# Side-chain replacements in a nanobody directed at ribosomal protein bS20

The target is the small ribosomal subunit protein bS20 from the Patescibacteria group: MPNTKSAKKALRQAQRRRVVNIRKKRALASTLKNFEKALEAKNKAEALRLFPLVQKELDKSAKTHIITKNTASRKKSRLAARLKKLSA

The starting binder is a nanobody (VHH) of 118 residues: QVQLQESGGGLVQPGGSLRLSCAASGSSLRILYMGWYRQVPGKERELVATITDDGSTIFADSARGRFTISRGNAKNTVYLQMNNLKPEDTAVYYCWSLYSSGDFKNTWGQGTQVTVSS

Modelled complex:
Amino acid sequence: MPNTKSAKKALRQAQRRRVVNIRKKRALASTLKNFEKALEAKNKAEALRLFPLVQKELDKSAKTHIITKNTASRKKSRLAARLKKLSA
Amino acid sequence: QVQLQESGGGLVQPGGSLRLSCAASGSSLRILYMGWYRQVPGKERELVATITDDGSTIFADSARGRFTISRGNAKNTVYLQMNNLKPEDTAVYYCWSLYSSGDFKNTWGQGTQVTVSS
């Protein structure tokens, strides 16, 4: 029965995607938390060290549909503005 | 869009000096930060130094005291003067910019290799 073999493959792929998605959500959350901590501490060097990593994680999350492209764009803009204010 | 072009990398002996340049081009430029990050294979890019539109500078601990950063008169060019270079400074150096073009955006240059070896 071709449906049974296709169903088993689809289940394995879904489970793998779920594990990857959880890992990606945790990576984004951890990176954002570290950047937020640097902003709260007014640690410019640490915030600047982390900023490209945060931007990369937001872009990756949008590409893999963890968040929407519009959500990622909004977050990137807001984080850049906060970084700019910290340097003023 | 802003495009960044690095230059000035090369091979130098320990204790030597190099000066990196990065020129920004594109329409409607309002550059807020320009700076340098570096990357050793297998590791994330790490901050070296940045300079803001008001002239403030920010250095990583590994660069402080040995490197200086400055901007050209038109503020579209950034320079990194690297003195007393050590083998651990060997990396690809990337120019980075945070700029405004309606929204805040950032971009990277293509990178320039710096190799410190005897």
């Amino acid at each position: 029965m071709p449906n049974t073999k296709s169903a088993k493959k689809a289940l394995r792929q879904a489970q793998r995607r779920r594990v990857v998605n959880i890992r990606k959500k945790r990576a984004l959350a951890s990176t954002l938390k570290n950047f937020e901590k640097a902003l709260e501490a007014k640690n410019k060097a640490e915030a600047l060290r982390l900023f490209p990593l945060v931007q990369k994680e937001l872009d990756k999350s949008a590409k893999t549909h963890i968040i929407t492209k519009n959500t990622a764009s909004r977050k990137k803009s807001r984080l850049a503005a906060r970084l700019k204010k910290l340097s003023a | 869009q802003v495009q960044l072009q690095e230059s000035g990398g090369g091979l130098v002996q320990p204790g030597g000096s190099l000066r990196l340049s990065c020129a920004a081009s594109g329409s409607s430029l309002r550059i807020l930060y320009m700076g340098w990050y570096r990357q050793v294979p297998g590791k994330e890019r790490e901050l070296v130094a940045t300079i803001t539109d008001d002239g403030s500078t920010i250095f990583a601990d590994s660069a402080r005291g040995r490197f200086t950063i400055s901007r050209g008169n038109a503020k579209n060019t950034v320079y990194l003067q690297m003195n007393n270079l050590k083998p651990e400074d060997t990396a690809v150096y990337y120019c980075w910019s945070l700029y405004s073009s309606g929204d805040f955006k950032n971009t990277w240059g293509q990178g320039t290799q710096v190799t410190v070896s005897s």

The site is a helical surface of the target, where Leu48, Phe51, Pro52 and Ala80 lie among basic residues such as Lys44, Arg49 and Lys84. The nanobody meets it with its three CDR loops and part of its framework. Residues are numbered sequentially along each chain, with no antibody numbering scheme, and every replacement is in the binder. All structures and outcomes are computed, and none has been measured in the laboratory.

## CDR2, CDR3 and the target helices

The first mutant, T50Q/T52I/L98Y, is predicted to be severely damaging relative to the starting design. Originally, CDR2 Thr50 rests against target Leu48, Thr52 grazes target Ser87, and CDR3 Leu98 lightly touches target Phe51 and Ala80. The mutant has no reliable pose. All three side chains grow, so crowding is plausible, but no single replacement can be blamed.

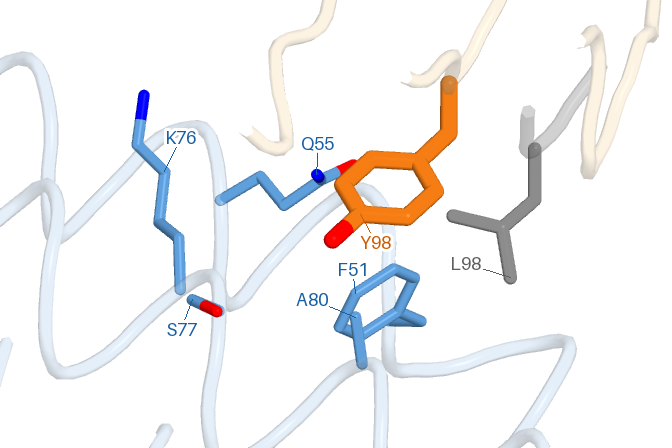
L98Y near target Phe51, Gln55 and Ala80, with the old side chain in gray, the new one in orange and target residues in blue. In every panel, a dashed line is a polar contact in that particular model; the description keeps to bonds found in a majority of the models.

N106S, in CDR3, is predicted to be tolerated. Asn106 only brushes target Phe51 and Gln55, whereas the shorter serine hydrogen-bonds to Gln55. Binder Tyr33 also gains a hydrogen bond to the backbone of target Lys84. These additions bring no net benefit, and the starting design is kept.

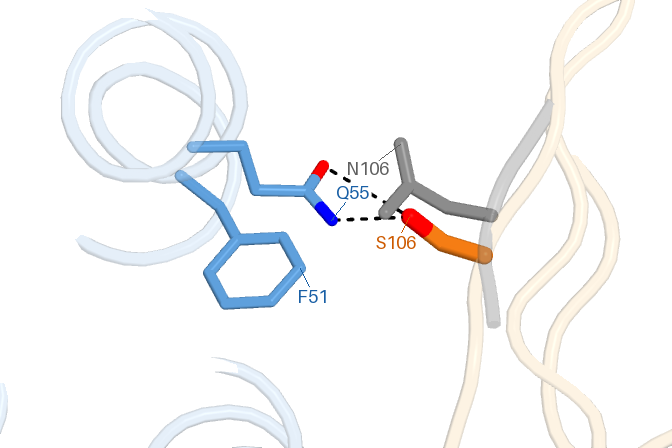
N106S beside target Phe51 and Gln55.

D103R is predicted to boost binding. The CDR3 aspartate hardly reaches target Ser77, while arginine hydrogen-bonds to target Ser73, and binder Asn106 now bonds to target Gln55. On so basic a target, reach and hydrogen bonding seem a likelier explanation than charge. This mutant becomes the best design so far.

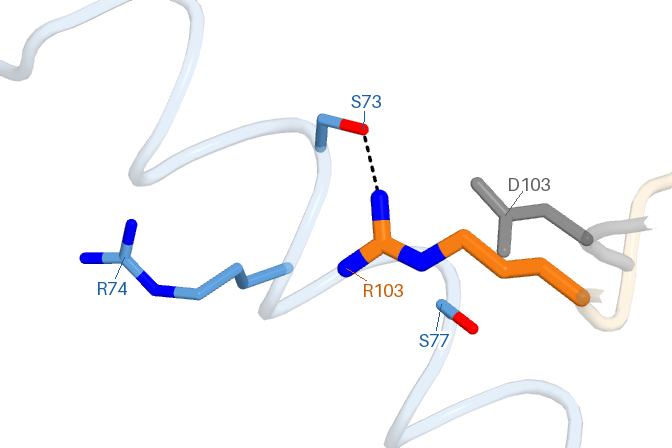
D103R with target Ser73, Arg74 and Ser77.

With Arg103 in place, F104Y is expected to neither help nor hurt. CDR3 Phe104 covers target Ala80, Ala81 and Lys84; tyrosine keeps the alanines but leaves the lysine. Either ring appears to suit the flat patch made by these small residues, and phenylalanine stays.

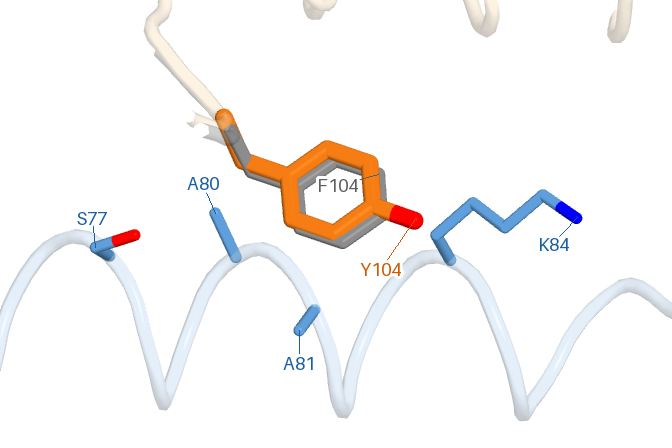
F104Y over target Ser77, Ala80, Ala81 and Lys84.

N106S, repeated on the Arg103 background, is again predicted to be tolerated. Serine preserves the asparagine's hydrogen bond to target Gln55 but gives up its contact with Phe51. Binder Tyr33 and Leu47 also lose some of their contacts. The two polar side chains seem interchangeable here, and the replacement is not adopted.

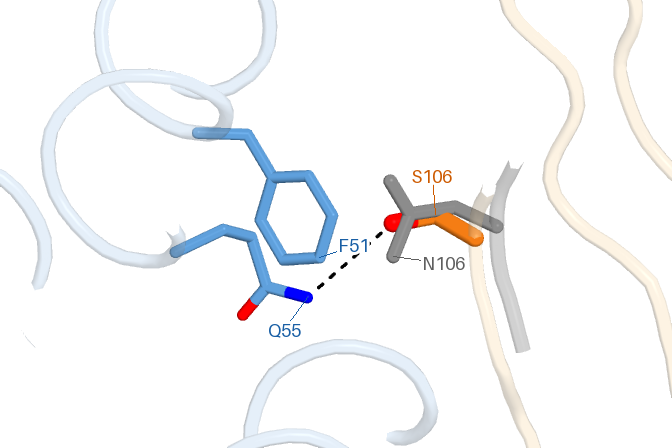
N106S in the Arg103 design, with target Phe51 and Gln55.

## The surfaces around target Leu48 and Lys84

I58Y/W96F/R103F is predicted to diminish binding sharply. In the best design so far, CDR2 Ile58 lies against target Lys44, Ala45 and Leu48, CDR3 Trp96 against Leu48 and Phe51, and Arg103 bonds to Ser73. No dependable pose remains. The mutant reshapes the nonpolar cover of Leu48 and removes a hydrogen-bond donor, and either could contribute.

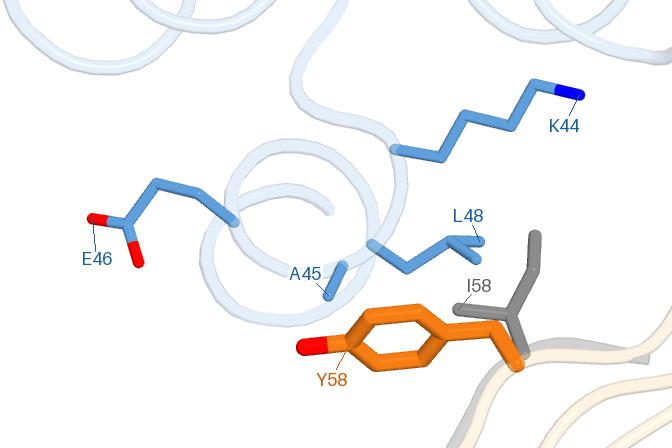
I58Y laid onto the earlier design's pose, with target Lys44, Ala45, Glu46 and Leu48.

A large loss of binding is also predicted for L32E/Y33H/F59N. CDR1 Tyr33 had packed against target Leu48, Leu83 and Ser87 and bonded to the Leu83 backbone, but histidine merely skims Leu83 and Lys84. Glu32 loses the leucine's contact with target Lys84 despite their opposite charges, and CDR2 Asn59 loses a faint contact with target Ala45. The shorter ring at position 33 is the natural suspect, although it is not tested alone.

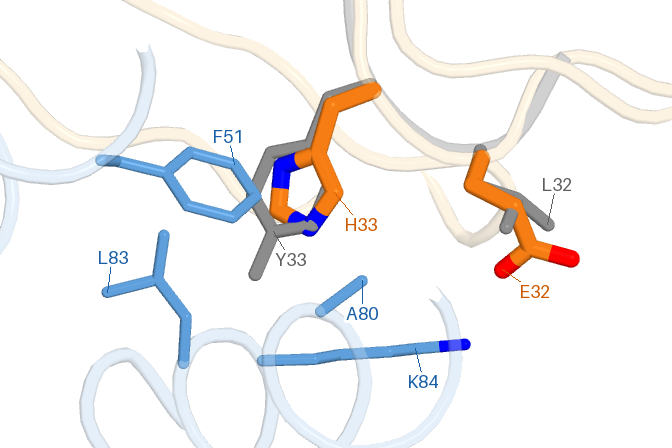
Y33H and L32E near target Phe51, Ala80, Leu83 and Lys84, with the old binder laid onto the new pose.

L32N is predicted to leave binding essentially unchanged. Asparagine lies against target Lys84 as leucine does, which suggests that this CDR1 position need not be hydrophobic. Leucine is retained.

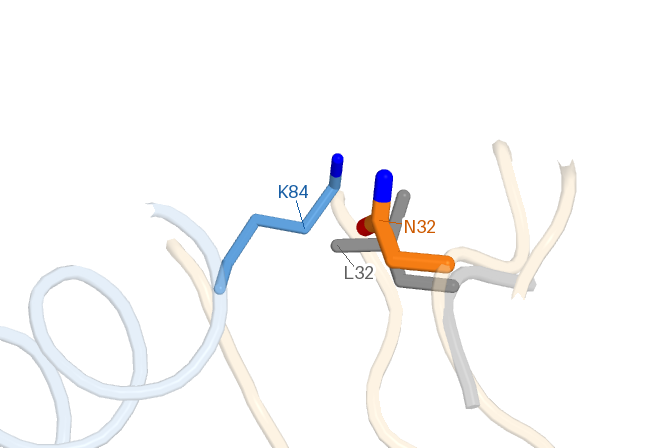
L32N beside target Lys84.

T50D on its own is expected to hurt badly. The contact between Thr50 and target Leu48 gives way to a complex that cannot be placed with confidence. Aspartate lacks threonine's methyl group and would put a charge against a leucine, where the cost of shedding water probably goes unpaid.

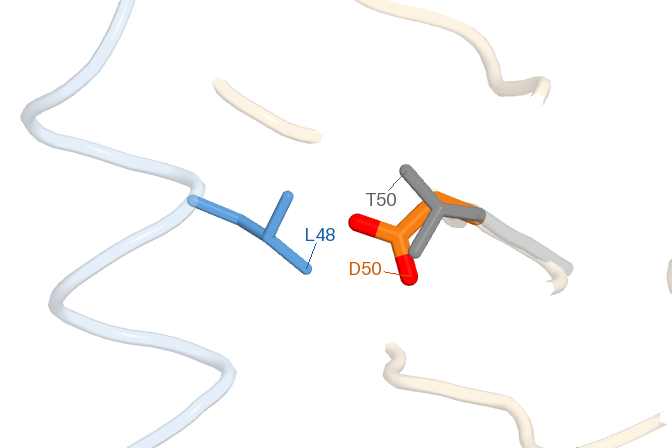
T50D laid onto the earlier design's pose, next to target Leu48.

L32K/T50H/F59I is predicted to be damaging, though less drastically. His50 still meets target Leu48, but Lys32 and Ile59 make no persistent contact, and the nanobody shifts. Binder Asp54 gains a salt bridge to target Lys84, and Tyr33 and Arg103 find new packing partners. Meanwhile, Tyr33 loses its bond to the target Leu83 backbone, Trp96 leaves Leu48 and Ile58 leaves Ala45. The new contacts apparently do not compensate, and the D103R mutant remains the best design so far.

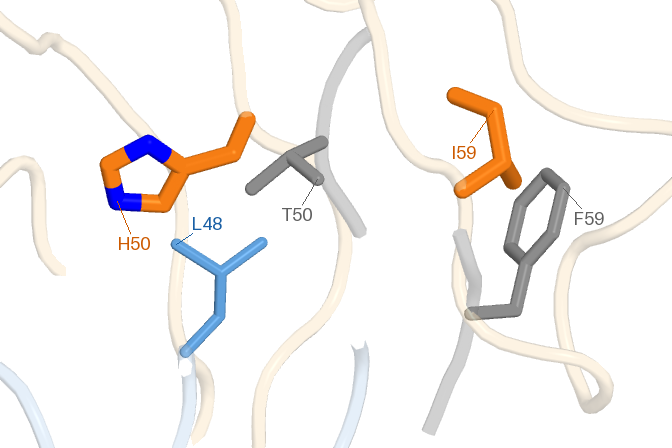
T50H and F59I, shown with target Leu48.

## CDR3 and its neighbours between target Phe51 and Lys84

L32Y/K105G/N106S is predicted to be tolerated. Tyr32 takes over the contact with target Lys84, and Ser106 keeps the bond to Gln55 while releasing Phe51. CDR3 Lys105 had no stable partner, and glycine only just touches target Ala80. Binder Leu98 gains contact with Lys84, but with no overall advantage the set is not kept.

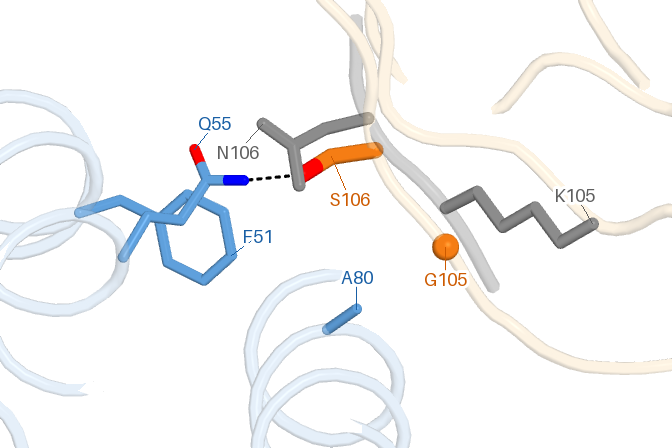
N106S and K105G with target Phe51, Gln55 and Ala80.

L32Y/F104Y/N106S is predicted to be advantageous. Tyr32 and Ser106 behave as in the preceding mutant, while Tyr104 keeps the packing on target Ala80, Ala81 and Lys84 and hydrogen-bonds to Ser77 through a backbone atom. Binder Tyr33 bonds to the Lys84 backbone and Leu98 meets that residue too, although Leu47 leaves target Ala45. Since F104Y and N106S were each neutral alone, the gain may come from the combination, perhaps by enclosing the long aliphatic stem of Lys84. All three replacements enter the best design so far.

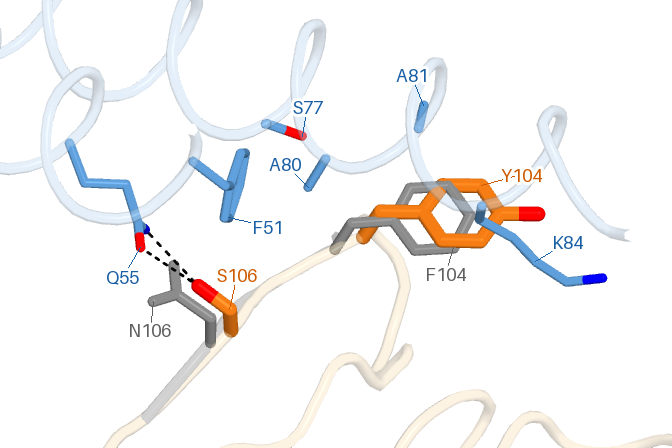
F104Y and N106S with target Phe51, Gln55, Ser77, Ala80, Ala81 and Lys84.

W96L is expected to hurt binding. Trp96 spans target Leu48, Phe51 and Leu83, whereas leucine reaches only Phe51. Binder Tyr33 and Asp53 also disengage from target Lys84, and Ser106 picks up Phe51. Hydrophobicity alone seems insufficient: the broad indole ring probably bridges a patch too wide for leucine.

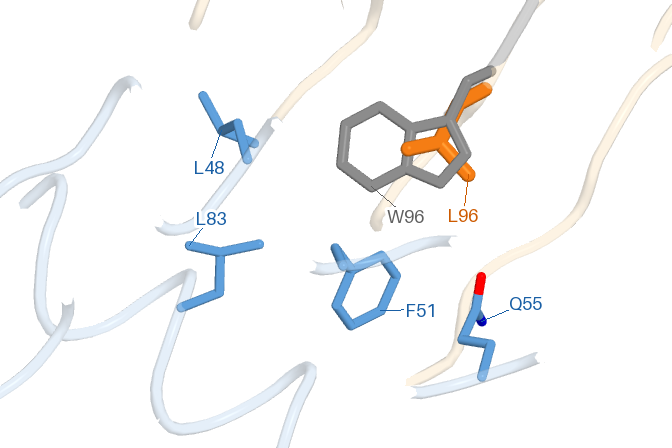
W96L among target Leu48, Phe51, Gln55 and Leu83.

For L98A, the prediction is a steep fall in binding. Leu98 lies against target Ala80 and Lys84, but alanine makes only a glancing contact with Phe51. The nanobody moves, Tyr32 leaves target Lys84, Tyr33 loses its bond to the Leu83 backbone, and framework Glu44 exchanges a salt bridge with target Lys56 for one with Arg49. Leucine appears to fill a space on which the whole orientation depends.

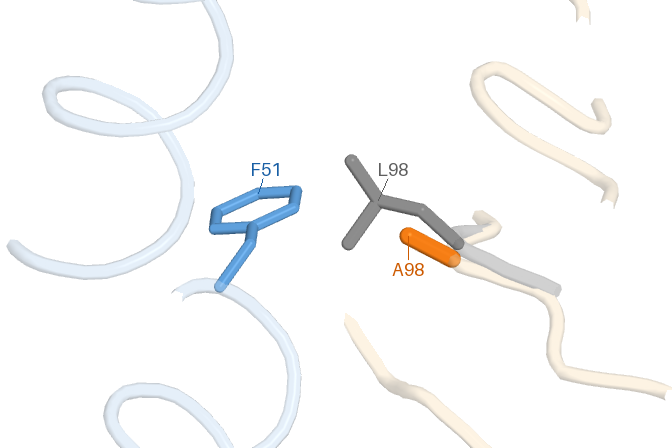
L98A near target Phe51, with the old binder laid onto the new pose.

S106G is likewise predicted to be very damaging. Without the hydroxyl, the hydrogen bond to target Gln55 dwindles to a marginal touch. Binder Trp96 also loses target Leu83, and Asp53 loses its salt bridge to Lys84. The starting asparagine managed without this hydrogen bond, so the flexibility that glycine brings to CDR3 may be part of the cost. Ser106 stays.

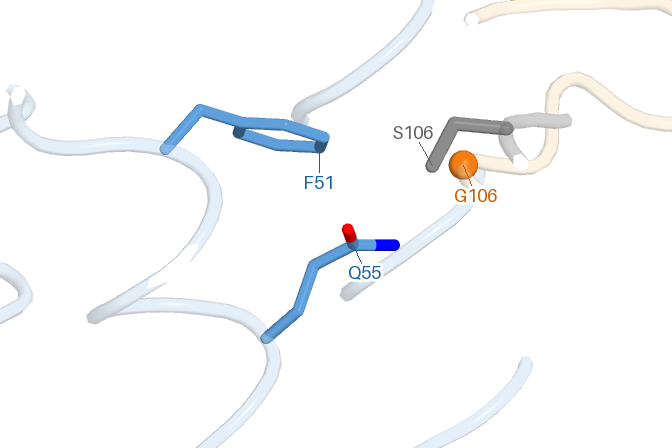
S106G beside target Phe51 and Gln55.

## The CDR loops and the rim of the site

Y32A/T50E/K105H is predicted to diminish binding greatly. Beforehand, Tyr32 contacts target Lys84, Thr50 contacts Leu48 and Lys105 grazes Ala80; afterwards, there is no credible pose. A carboxylate beside Leu48 recalls T50D and could suffice, though the other replacements may add to the loss.

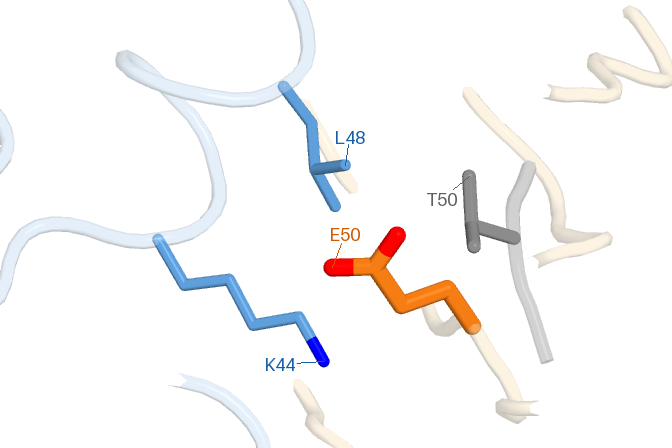
T50E near target Lys44 and Leu48.

L29F/D54S/K105Y is predicted to boost binding. CDR1 position 29 makes no lasting contact with either side chain, CDR2 Ser54 newly brushes target Ser87, and Tyr105 touches Ala80 as faintly as lysine did. The larger changes are indirect: binder Tyr33 bonds to the backbone of target Ser87, Thr52 packs against Ser87, and Leu47 regains Ala45. Tyr33 and the Asp53 salt bridge both let go of target Lys84. The loops may settle differently, but the replaced residues' own contacts do not explain the gain. This mutant is now the best design so far.

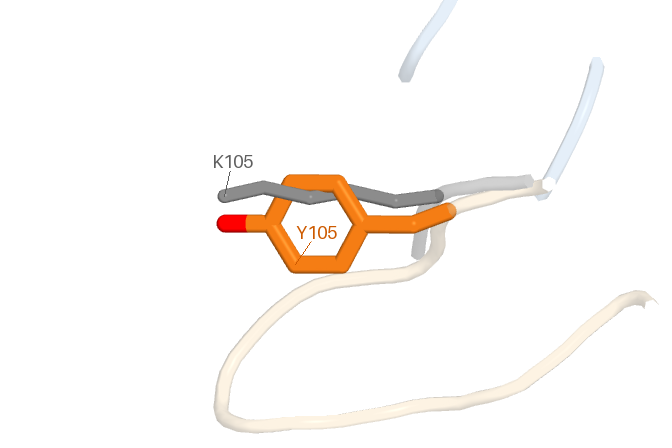
K105Y, with no target residue close enough to be drawn.

D53R/I58K/Y104L is expected to make little difference. Arg53 abandons the aspartate's slight contact with target Ser87. Lys58 keeps target Lys44 and Leu48, presumably through its methylene chain, but loses Ala45. Leu104 covers target Ala80, Ala81 and Lys84 as tyrosine did, suggesting that a ring is not essential there. The set is not carried forward.

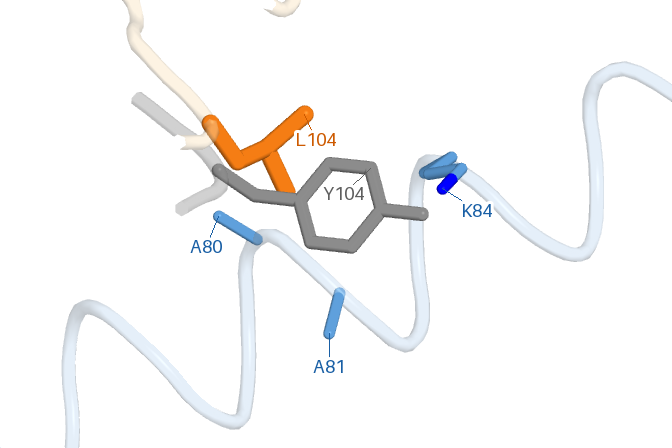
Y104L over target Ala80, Ala81 and Lys84.

## The complete interface

The best design overall carries L29F/L32Y/D54S/D103R/F104Y/K105Y/N106S. It has a confidently modelled interface and is predicted to bind far better than the starting nanobody.

Its sequence is: QVQLQESGGGLVQPGGSLRLSCAASGSSFRIYYMGWYRQVPGKERELVATITDSGSTIFADSARGRFTISRGNAKNTVYLQMNNLKPEDTAVYYCWSLYSSGRYYSTWGQGTQVTVSS

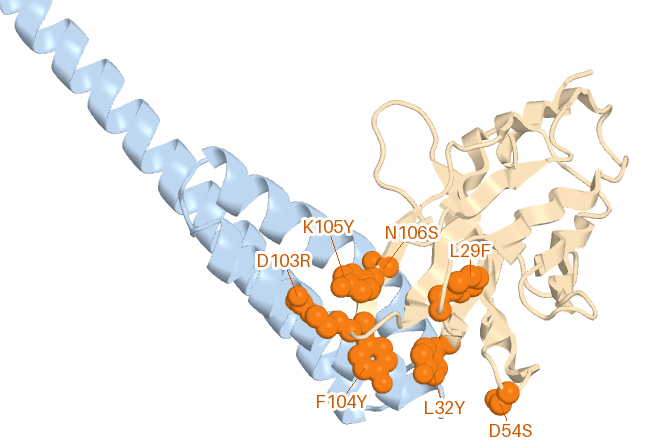
The final complex, with the target in pale blue, the binder in pale orange and side chains that differ from the start as orange spheres.

The predictions favor a close, mainly nonpolar fit around target Leu48, Phe51 and Leu83. Binder Tyr33, Tyr37, Leu47, Thr50, Ile58 and Trp96 all converge on Leu48. Position 96 does best with a broad aromatic side chain, and position 50 with the small, uncharged threonine. Tyrosine suits position 33, where it combines packing with hydrogen bonds to the backbone of target Leu83 and Ser87. In the framework, Tyr37 bonds to the Leu48 backbone, Trp108 rests on target Pro52 and Glu44 pairs with target Lys56, although these were never replaced.

Around target Ala80 and Lys84, the models prefer leucine at binder position 98, a sizeable hydrophobic or aromatic residue at 104, and an uncharged residue such as tyrosine at 32. Serine or asparagine suits position 106, facing target Gln55. Arginine is favored over aspartate at 103, even though its bond to target Ser73 is not among the final contacts.

The predictions argue against an acid at position 50, smaller side chains at 96 or 98, and glycine at 106. With less certainty, since they were never tried alone, they also disfavor larger residues at 50 and histidine at 33. Despite the target's many lysines, a salt bridge to Lys84 appears dispensable, and preserving the packed core is the better guide to predicted binding.